The binder covers a mixed surface on its target, an alpha/beta hydrolase family protein. One part is a hydrophobic patch of phenylalanine, leucine and proline side chains. Beside it run loops rich in glycine and serine, which offer backbone and small polar groups for hydrogen bonding.

The target's sequence: MESFTWANTSTDHPEKTKVAVLLPGSGYPVEGPVLFWIGEMLGSLGWHVQAVRWTPDDSPGAAPHEFAANAAEQAFADAPDADQRLIVAKSFSTLCIPWAEKARIPGIWLTPLLTDGSVRITINASSKDDLFIGGSSDGLWDGGRKTESAGTFFEVPGADHSLQISNDWRASQQAQAEVFARVEEFILGLG

The starting design, a 63-residue minibinder: DDDDDAEQEWLEFYKEQLRVLIKSSRGDSGSPFAPFSLEEFEAMSYPELRSLLRNNPRVAAQI

Co-folded model of the target and the binder:
Amino acid sequence: MESFTWANTSTDHPEKTKVAVLLPGSGYPVEGPVLFWIGEMLGSLGWHVQAVRWTPDDSPGAAPHEFAANAAEQAFADAPDADQRLIVAKSFSTLCIPWAEKARIPGIWLTPLLTDGSVRITINASSKDDLFIGGSSDGLWDGGRKTESAGTFFEVPGADHSLQISNDWRASQQAQAEVFARVEEFILGLG
Amino acid sequence: DDDDDAEQEWLEFYKEQLRVLIKSSRGDSGSPFAPFSLEEFEAMSYPELRSLLRNNPRVAAQI
Repeated sequence: MESFTWANTSTDHPEKTKVAVLLPGSGYPVEGPVLFWIGEMLGSLGWHVQAVRWTPDDSPGAAPHEFAANAAEQAFADAPDADQRLIVAKSFSTLCIPWAEKARIPGIWLTPLLTDGSVRITINASSKDDLFIGGSSDGLWDGGRKTESAGTFFEVPGADHSLQISNDWRASQQAQAEVFARVEEFILGLG
Repeated sequence: DDDDDAEQEWLEFYKEQLRVLIKSSRGDSGSPFAPFSLEEFEAMSYPELRSLLRNNPRVAAQI
């Protein structure tokens, strides 16, 4: 895995340095439409965006949860020191949720793996600084609408695990526009 | 060997996720999973699964 600075990262140096990491799915890269436009949005809102890509020869050397946590930690280590940190993670990378809770870093968790025991346990005790977005047709979004957590949950009608509506690219774009509106609202609400 | 232990955990992780996604995609002929049976995925070794994901980007993009 390697990290890189997103091209639209702000060059301003305000009193408060804001760093967001952008973490891909196993097969959904940060250049995928959902993550790409969130990266563009964050840069336009004055965040330093540090993105991750998997390398072709990535050995899993560590188990899935540890691998995801190491990716999040490494991305922040490669970025400037931050006064405020944010994680944007898709699918596989949401396995870092227990690490993020321990580090007290808020997240935007896209198509989170809610069927994972450690993810679900952590979310049930999570702070109010998290946003969870998943599709009603995504089998891995099980129980999202029944959670007792303090986090904000947004279910996308008809969307699958890629936040797309099968065989309908127009409806997929419209659904993703709603995702971006909720993501922007969440980011602007961070102190 | 720690690498072999990690490979087994990754295989179980992928199979767990794919099992759920394949079941939830039934009846959708446009699904990336439509060409595959659950039995085929359950029988795969880790190298076979990695090869399938490499050769089927629409499946890979769902995880």

The binder lays its first helix across the patch, while its fourth helix and C-terminus meet the loops. All structures and binding changes here are computed, coming from a model's assessment of each variant's interface rather than from measurement. Each step makes replacements in the working design, the best one so far, and is compared with it.

## Step 1: Q17W and L21P

In the binder's first helix, Q17 rests on target L140, and L21 on target L140 and H161. In what direction, if any, would Q17W with L21P move predicted binding?

Sharply downward. The model finds no convincing way to place the variant, so both are dropped. Proline probably distorts the helix, and tryptophan may be too bulky, but the pair cannot be separated.

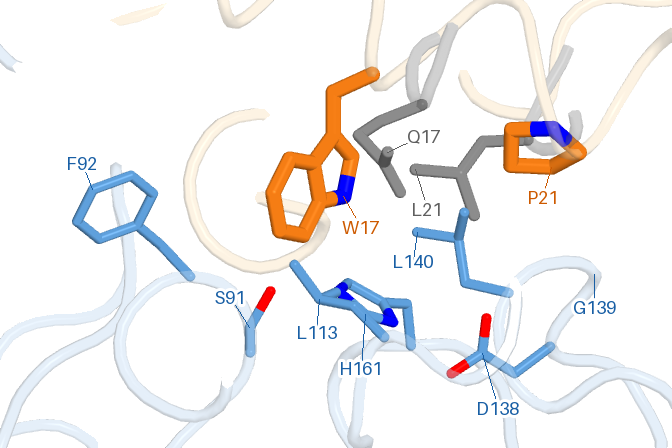
Q17W and L21P near target L113, L140 and H161, with old side chains gray, new ones orange and target residues blue. In every panel, a dashed line is a polar contact in that particular model; the text goes by what most predictions agree on, which may be fewer bonds.

## Step 2: I63E

The binder's last residue, I63, lies against target S26 and makes backbone hydrogen bonds with S26 and G27. True or false: the I63E variant is predicted to bind less tightly than the working design.

True, and by a wide margin, so I63 stays. No reliable pose emerges. Glutamate could make the same backbone bonds, so the likely trouble is an extra negative charge where the terminus tucks against the target.

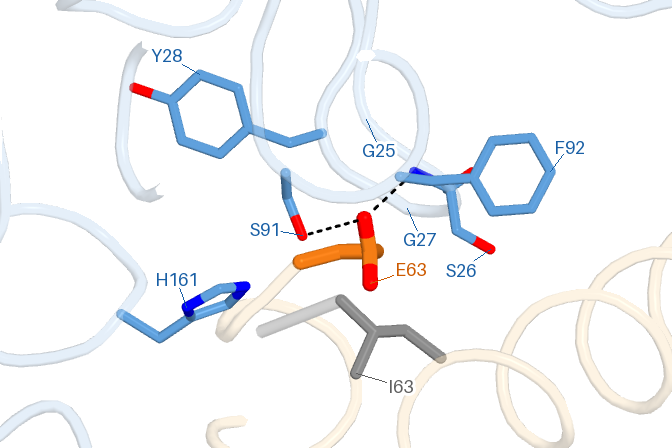
I63E beside target S26, G27 and S91.

## Step 3: A60F

Binder A60, in the fourth helix, only grazes target G27 and Y28. Does A60F compromise predicted binding?

No, it is an improvement, and F60 joins the working design. The ring settles against target S26 and G27. Binder A61 gains a backbone hydrogen bond to target S162, while binder I63 gives up its packing on S26. Glycine leaves the loop's backbone exposed, and a flat ring probably covers it better than a methyl group can.

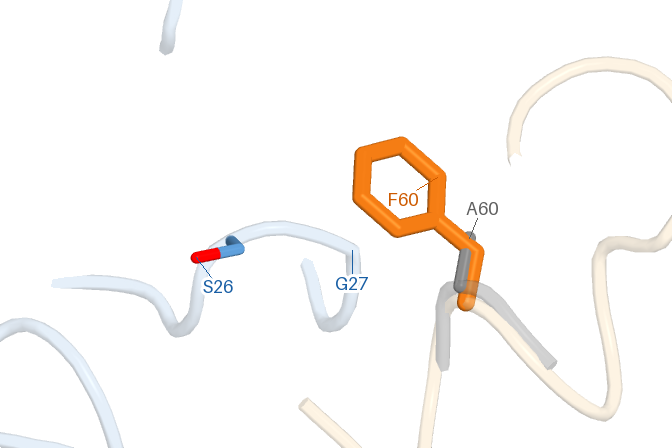
A60F with target S26 and G27.

## Step 4: A6E and Q62R

Binder A6, in the first helix, touches target A62. Binder Q62, in the fourth, leans on target H161 and hydrogen-bonds with D160, H161 and S162. Is there any predicted binding benefit from A6E with Q62R?

None. The pair is a major liability and is discarded, with no trustworthy pose to inspect. Glutamine's amide both donates and accepts hydrogen bonds, whereas arginine's side chain only donates, and glutamate may crowd a spot that fits alanine. Either could be responsible.

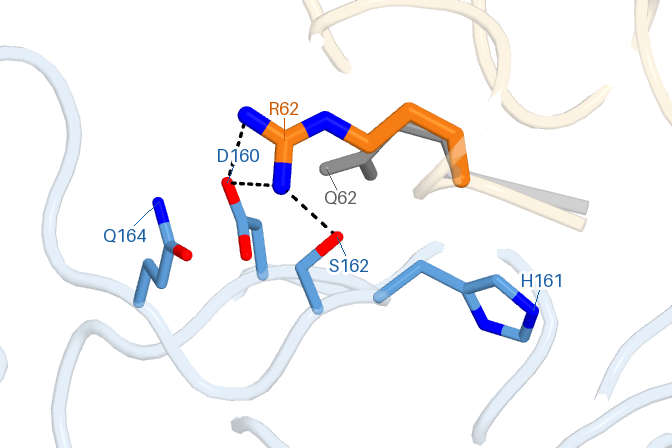
Q62R near target D160, H161 and S162.

## Step 5: W10F

Binder W10, in the first helix, sits among target P60, A63, P64, F67 and F92 and hydrogen-bonds to the backbone of target A62. Is the predicted effect of W10F on affinity positive, negative or null?

Negative, so the working design is unchanged. Phenylalanine reaches the same hydrophobic residues but lacks the ring NH for that hydrogen bond. Binder Y14 and Q17 gain bonds to target S26 and T115, while binder L21 leaves target H161 and the binder's D28 and G30 lose their bonds to target S166. The smaller ring may let the binder shift at the expense of those distant contacts.

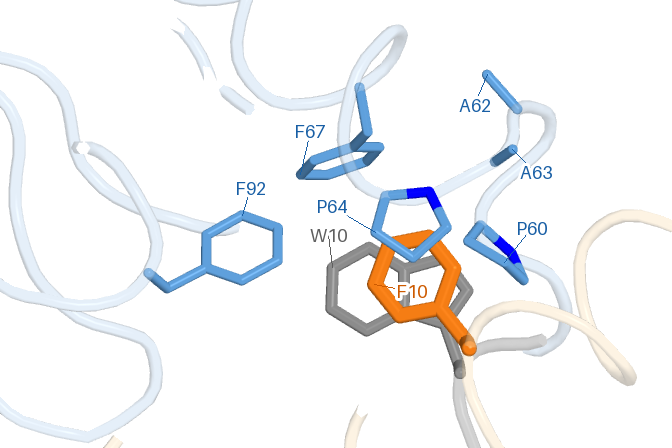
W10F among target P60, A62, A63, P64, F67 and F92.

## Step 6: L21R

Binder L21 lies against target L140 and H161. Would L21R disrupt binding in the model?

Yes, severely, and leucine is kept. Arginine still reaches both residues, but hydrogen bonds disappear between binder D28 and target S166, binder Q62's backbone and target H161, and binder I63 and target S26. A long, charged side chain probably fits this nonpolar contact poorly and unsettles the surrounding interface.

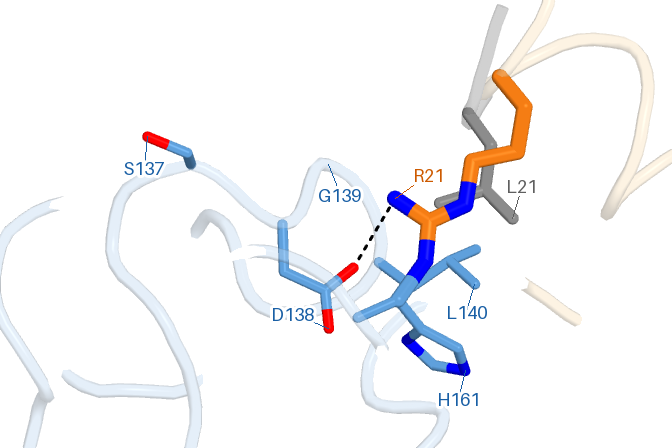
L21R beside target L140 and H161.

## Step 7: E9K

Binder E9, in the first helix, touches target A63. In what direction, if any, would E9K move predicted binding?

Steeply downward, so it is set aside. Lysine touches target A62 instead. Binder W10 loses its hydrogen bond to A62 and its contact with target F67, and binder F13 comes off target L113. Since E9 has no salt bridge to the target to lose, the cost may come from how these aromatic neighbors are reseated.

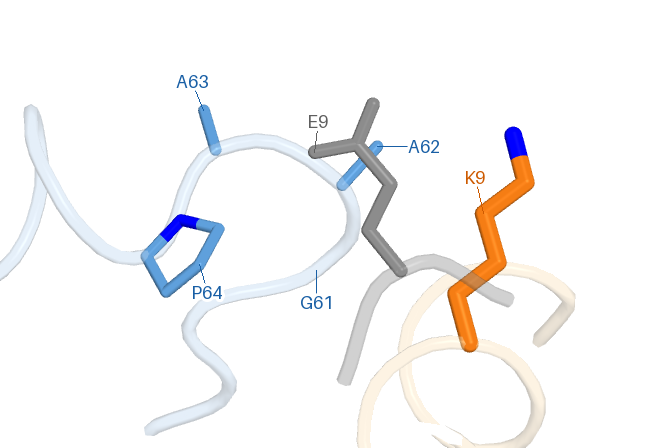
E9K near target A62, A63 and P64.

## Step 8: W10F and R50I

Binder W10 occupies the hydrophobic patch and bonds to target A62, while R50, in the binder's third helix, hydrogen-bonds to the backbone of target D58. True or false: the variant with W10F and R50I is predicted to bind less tightly than the working design.

False; it is expected to bind more tightly, and both are carried forward. F10 keeps the hydrophobic contacts without the hydrogen bond, I50 makes no lasting contact with the target, and binder D3 now packs against target S59 and bonds to it through its backbone.

Because W10F alone lowered predicted binding, R50I appears to make the difference, at least alongside F10. Releasing the arginine may let the binder settle differently, though the contacts do not establish this.

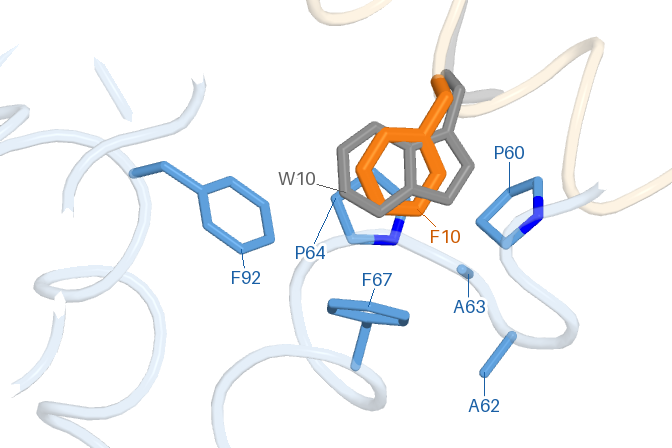
W10F in this paired variant, among target P60, A63, P64, F67 and F92.

## Step 9: E7K and L21S

Binder E7, in the first helix, rests on target S59 and P60, and binder L21 on target L140 and H161. Does E7K with L21S compromise predicted binding?

Yes, badly, and neither is retained. The model cannot place this variant with confidence. Serine is small and polar, so lost hydrophobic contact at position 21 would fit the earlier results there, but the charge reversal at position 7 may also contribute.

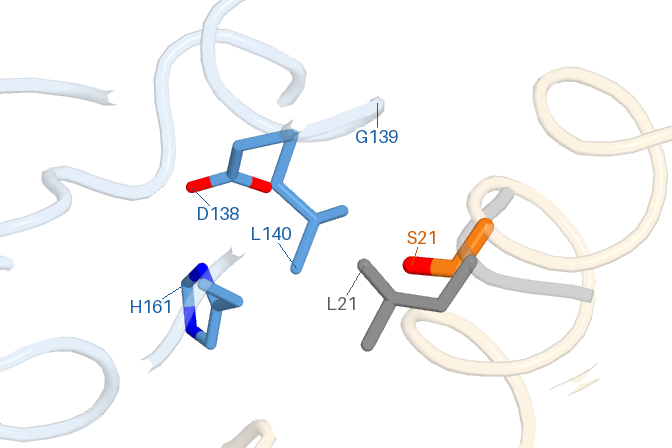
L21S near target G139, L140 and H161.

## Step 10: F10W and Q62Y

Binder F10 sits in the hydrophobic patch, and binder Q62 hydrogen-bonds with target D160, H161 and S162. Is there any predicted binding benefit from F10W with Q62Y?

None; the loss is large, and the working design stands. Tryptophan recovers its bond to target A62, but tyrosine merely rests on D160 and S162 without glutamine's hydrogen bonds. Binder D3 also leaves target S59, and binder A61 loses its bond to S162. The dismantled polar network is a plausible cause, although the two replacements are not tested separately in this design.

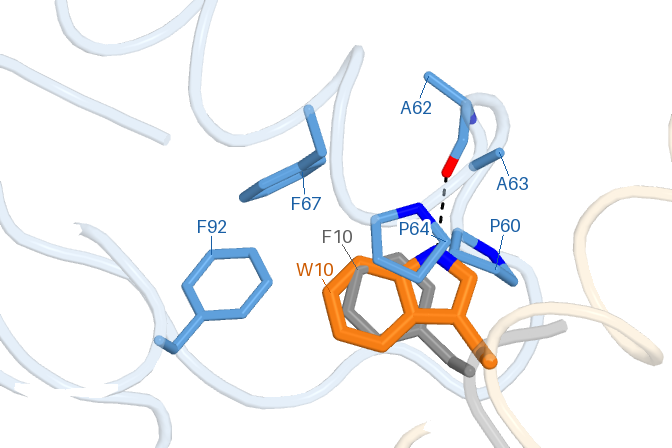
F10W among target P60, A62, A63, P64, F67 and F92.

## Step 11: F60L

Binder F60 covers target S26 and G27. Is the predicted effect of F60L on affinity positive, negative or null?

Negative, so phenylalanine remains. Leucine reaches only G27. Binder I63 resumes packing on S26, but the backbone bonds from binder A61 to target S162 and binder D3 to target S59 vanish. With alanine and leucine both behind phenylalanine, this loop seems to favor a broad, flat ring.

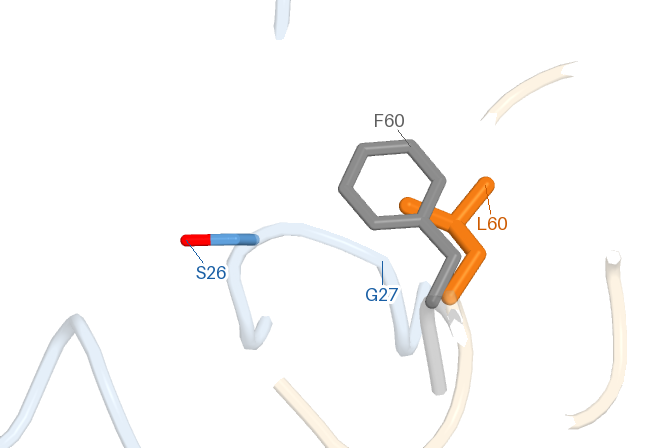
F60L beside target S26 and G27.

## Step 12: F13M and Y14F

In the binder's first helix, F13 spans target P64, F92, L95 and L113, and Y14 lies against target S26. Would F13M with Y14F disrupt binding in the model?

Yes, heavily, and both are rejected. Methionine keeps only P64 and L95, and F14 hardly reaches S26. Binder S24 gains a bond to the backbone of target G139, but binder D3 and E9 lose their target contacts. Thinner packing on target F92, removal of the tyrosine hydroxyl, or both could explain the drop.

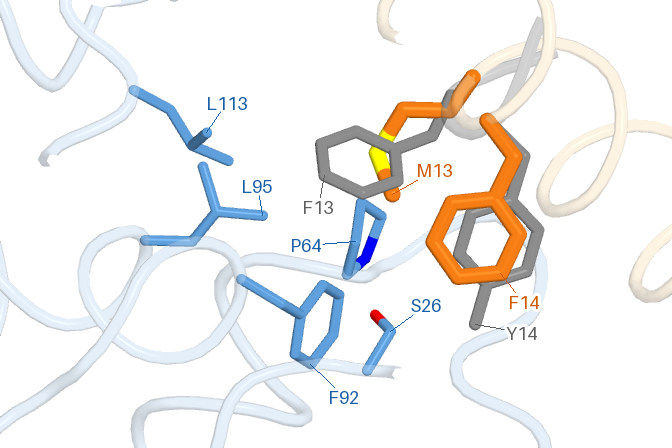
F13M and Y14F with target S26, P64, F92, L95 and L113.

## Step 13: E9K and F13L

Binder E9 touches target A63, and binder F13 spans target P64, F92, L95 and L113. In what direction, if any, would E9K with F13L move predicted binding?

Neither way; it stays about level, and the working design is retained. Lysine now touches target P64, while leucine keeps P64, F92 and L95 but misses L113. Binder Y14 gains a bond to target S26 and binder Y46 meets target P60, as binder D3 leaves target S59.

Leucine apparently preserves enough of the packing. The earlier penalty for E9K seems to depend on context, with binder positions 10, 13 and 50 all different here.

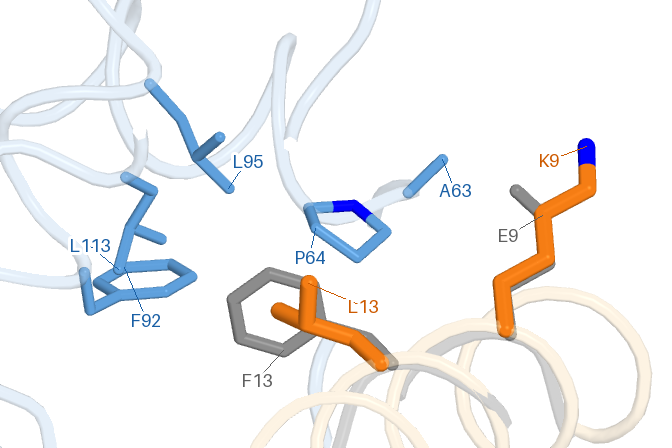
E9K and F13L with target A63, P64, F92, L95 and L113.

## Step 14: D3I and D28E

Binder D3, early in the first helix, packs on target S59 and bonds to it through its backbone. Binder D28, in a loop, hydrogen-bonds to target S166. True or false: the variant with D3I and D28E is predicted to bind less tightly than the working design.

True, so both aspartates stay. Isoleucine makes no stable target contact, though binder D4 picks up a bond to S59, and E28 only brushes S166. Glutamate's extra length may misplace its carboxylate, and isoleucine may suit an exposed helix end poorly; their shares are unknown.

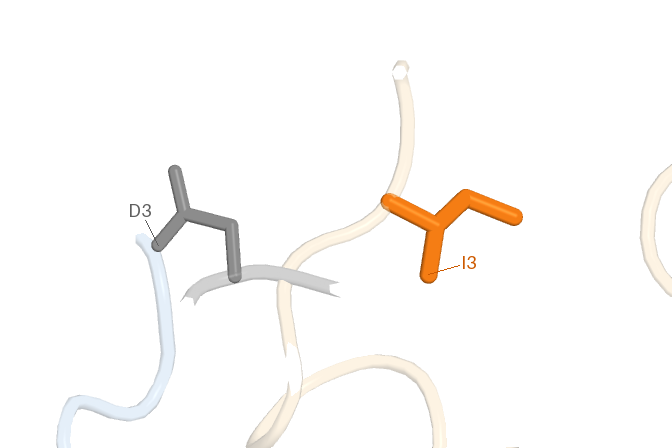
D3I, with the old binder overlaid on the new pose and no target residue near enough to draw.

## Step 15: A61W

Binder A61, in the fourth helix, hydrogen-bonds through its backbone to target S162. Does A61W compromise predicted binding?

Yes, greatly, and alanine is kept. Tryptophan finds new contacts with target Y28, P29, G32 and P33, but the bond to S162 goes. Far away, binder D3 leaves target S59 and binder E9 slides from target A63 to A62. The bulky ring probably displaces the binder, costing more than its added packing returns.

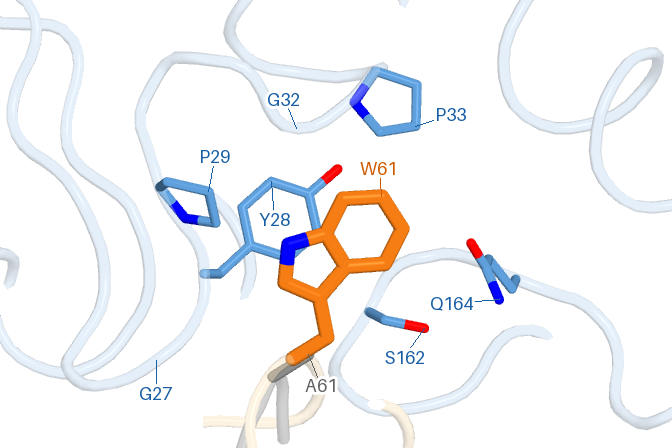
A61W near target Y28, P29, G32, P33 and S162.

## The resulting design

The best design overall comes from step 8 and carries W10F, R50I and A60F. It is predicted to bind far better than the starting design, with a confidently modelled interface.

Its sequence: DDDDDAEQEFLEFYKEQLRVLIKSSRGDSGSPFAPFSLEEFEAMSYPELISLLRNNPRVFAQI

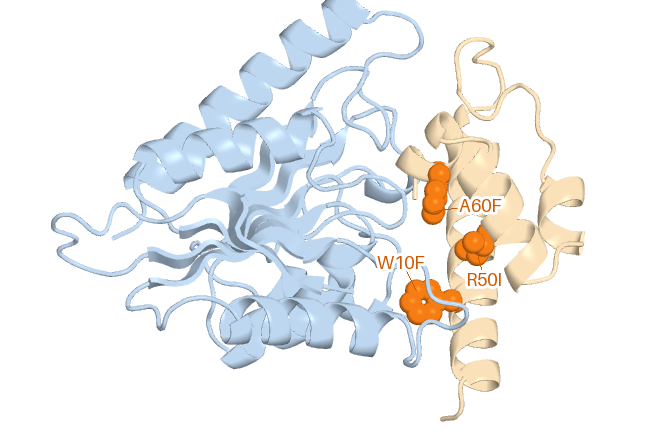
The whole final complex, with the target pale blue, the binder pale orange and side chains that differ from the start as orange spheres.

## What this target wants

The predictions favor a hydrophobic face on the binder's first helix. Position 10 carries an aromatic ring against target P60, P64, F67 and F92, with phenylalanine favored only when paired with I50. Position 13 suits phenylalanine, or possibly leucine, against target P64, F92 and L95. Binder Q17, V20 and L21 cover target L140, and leucine is preferred at 21, where every variant with another residue fares much worse.

At the target's loops, the predictions favor a flat ring at binder position 60 over S26 and G27, a small residue at 61, and isoleucine over glutamate at 63. Binder Q62 and D28 supply hydrogen bonds to target D160, H161, S162 and S166. Both look worth keeping, as does Y14 beside target S26, although each is changed only alongside another replacement.

The models discourage charge at binder positions 21 and 63, bulk at 61, and proline within the first helix, and they tolerate lysine at 9 only in some settings. Added contacts are not enough: a larger side chain can touch more of this target and still lower predicted binding.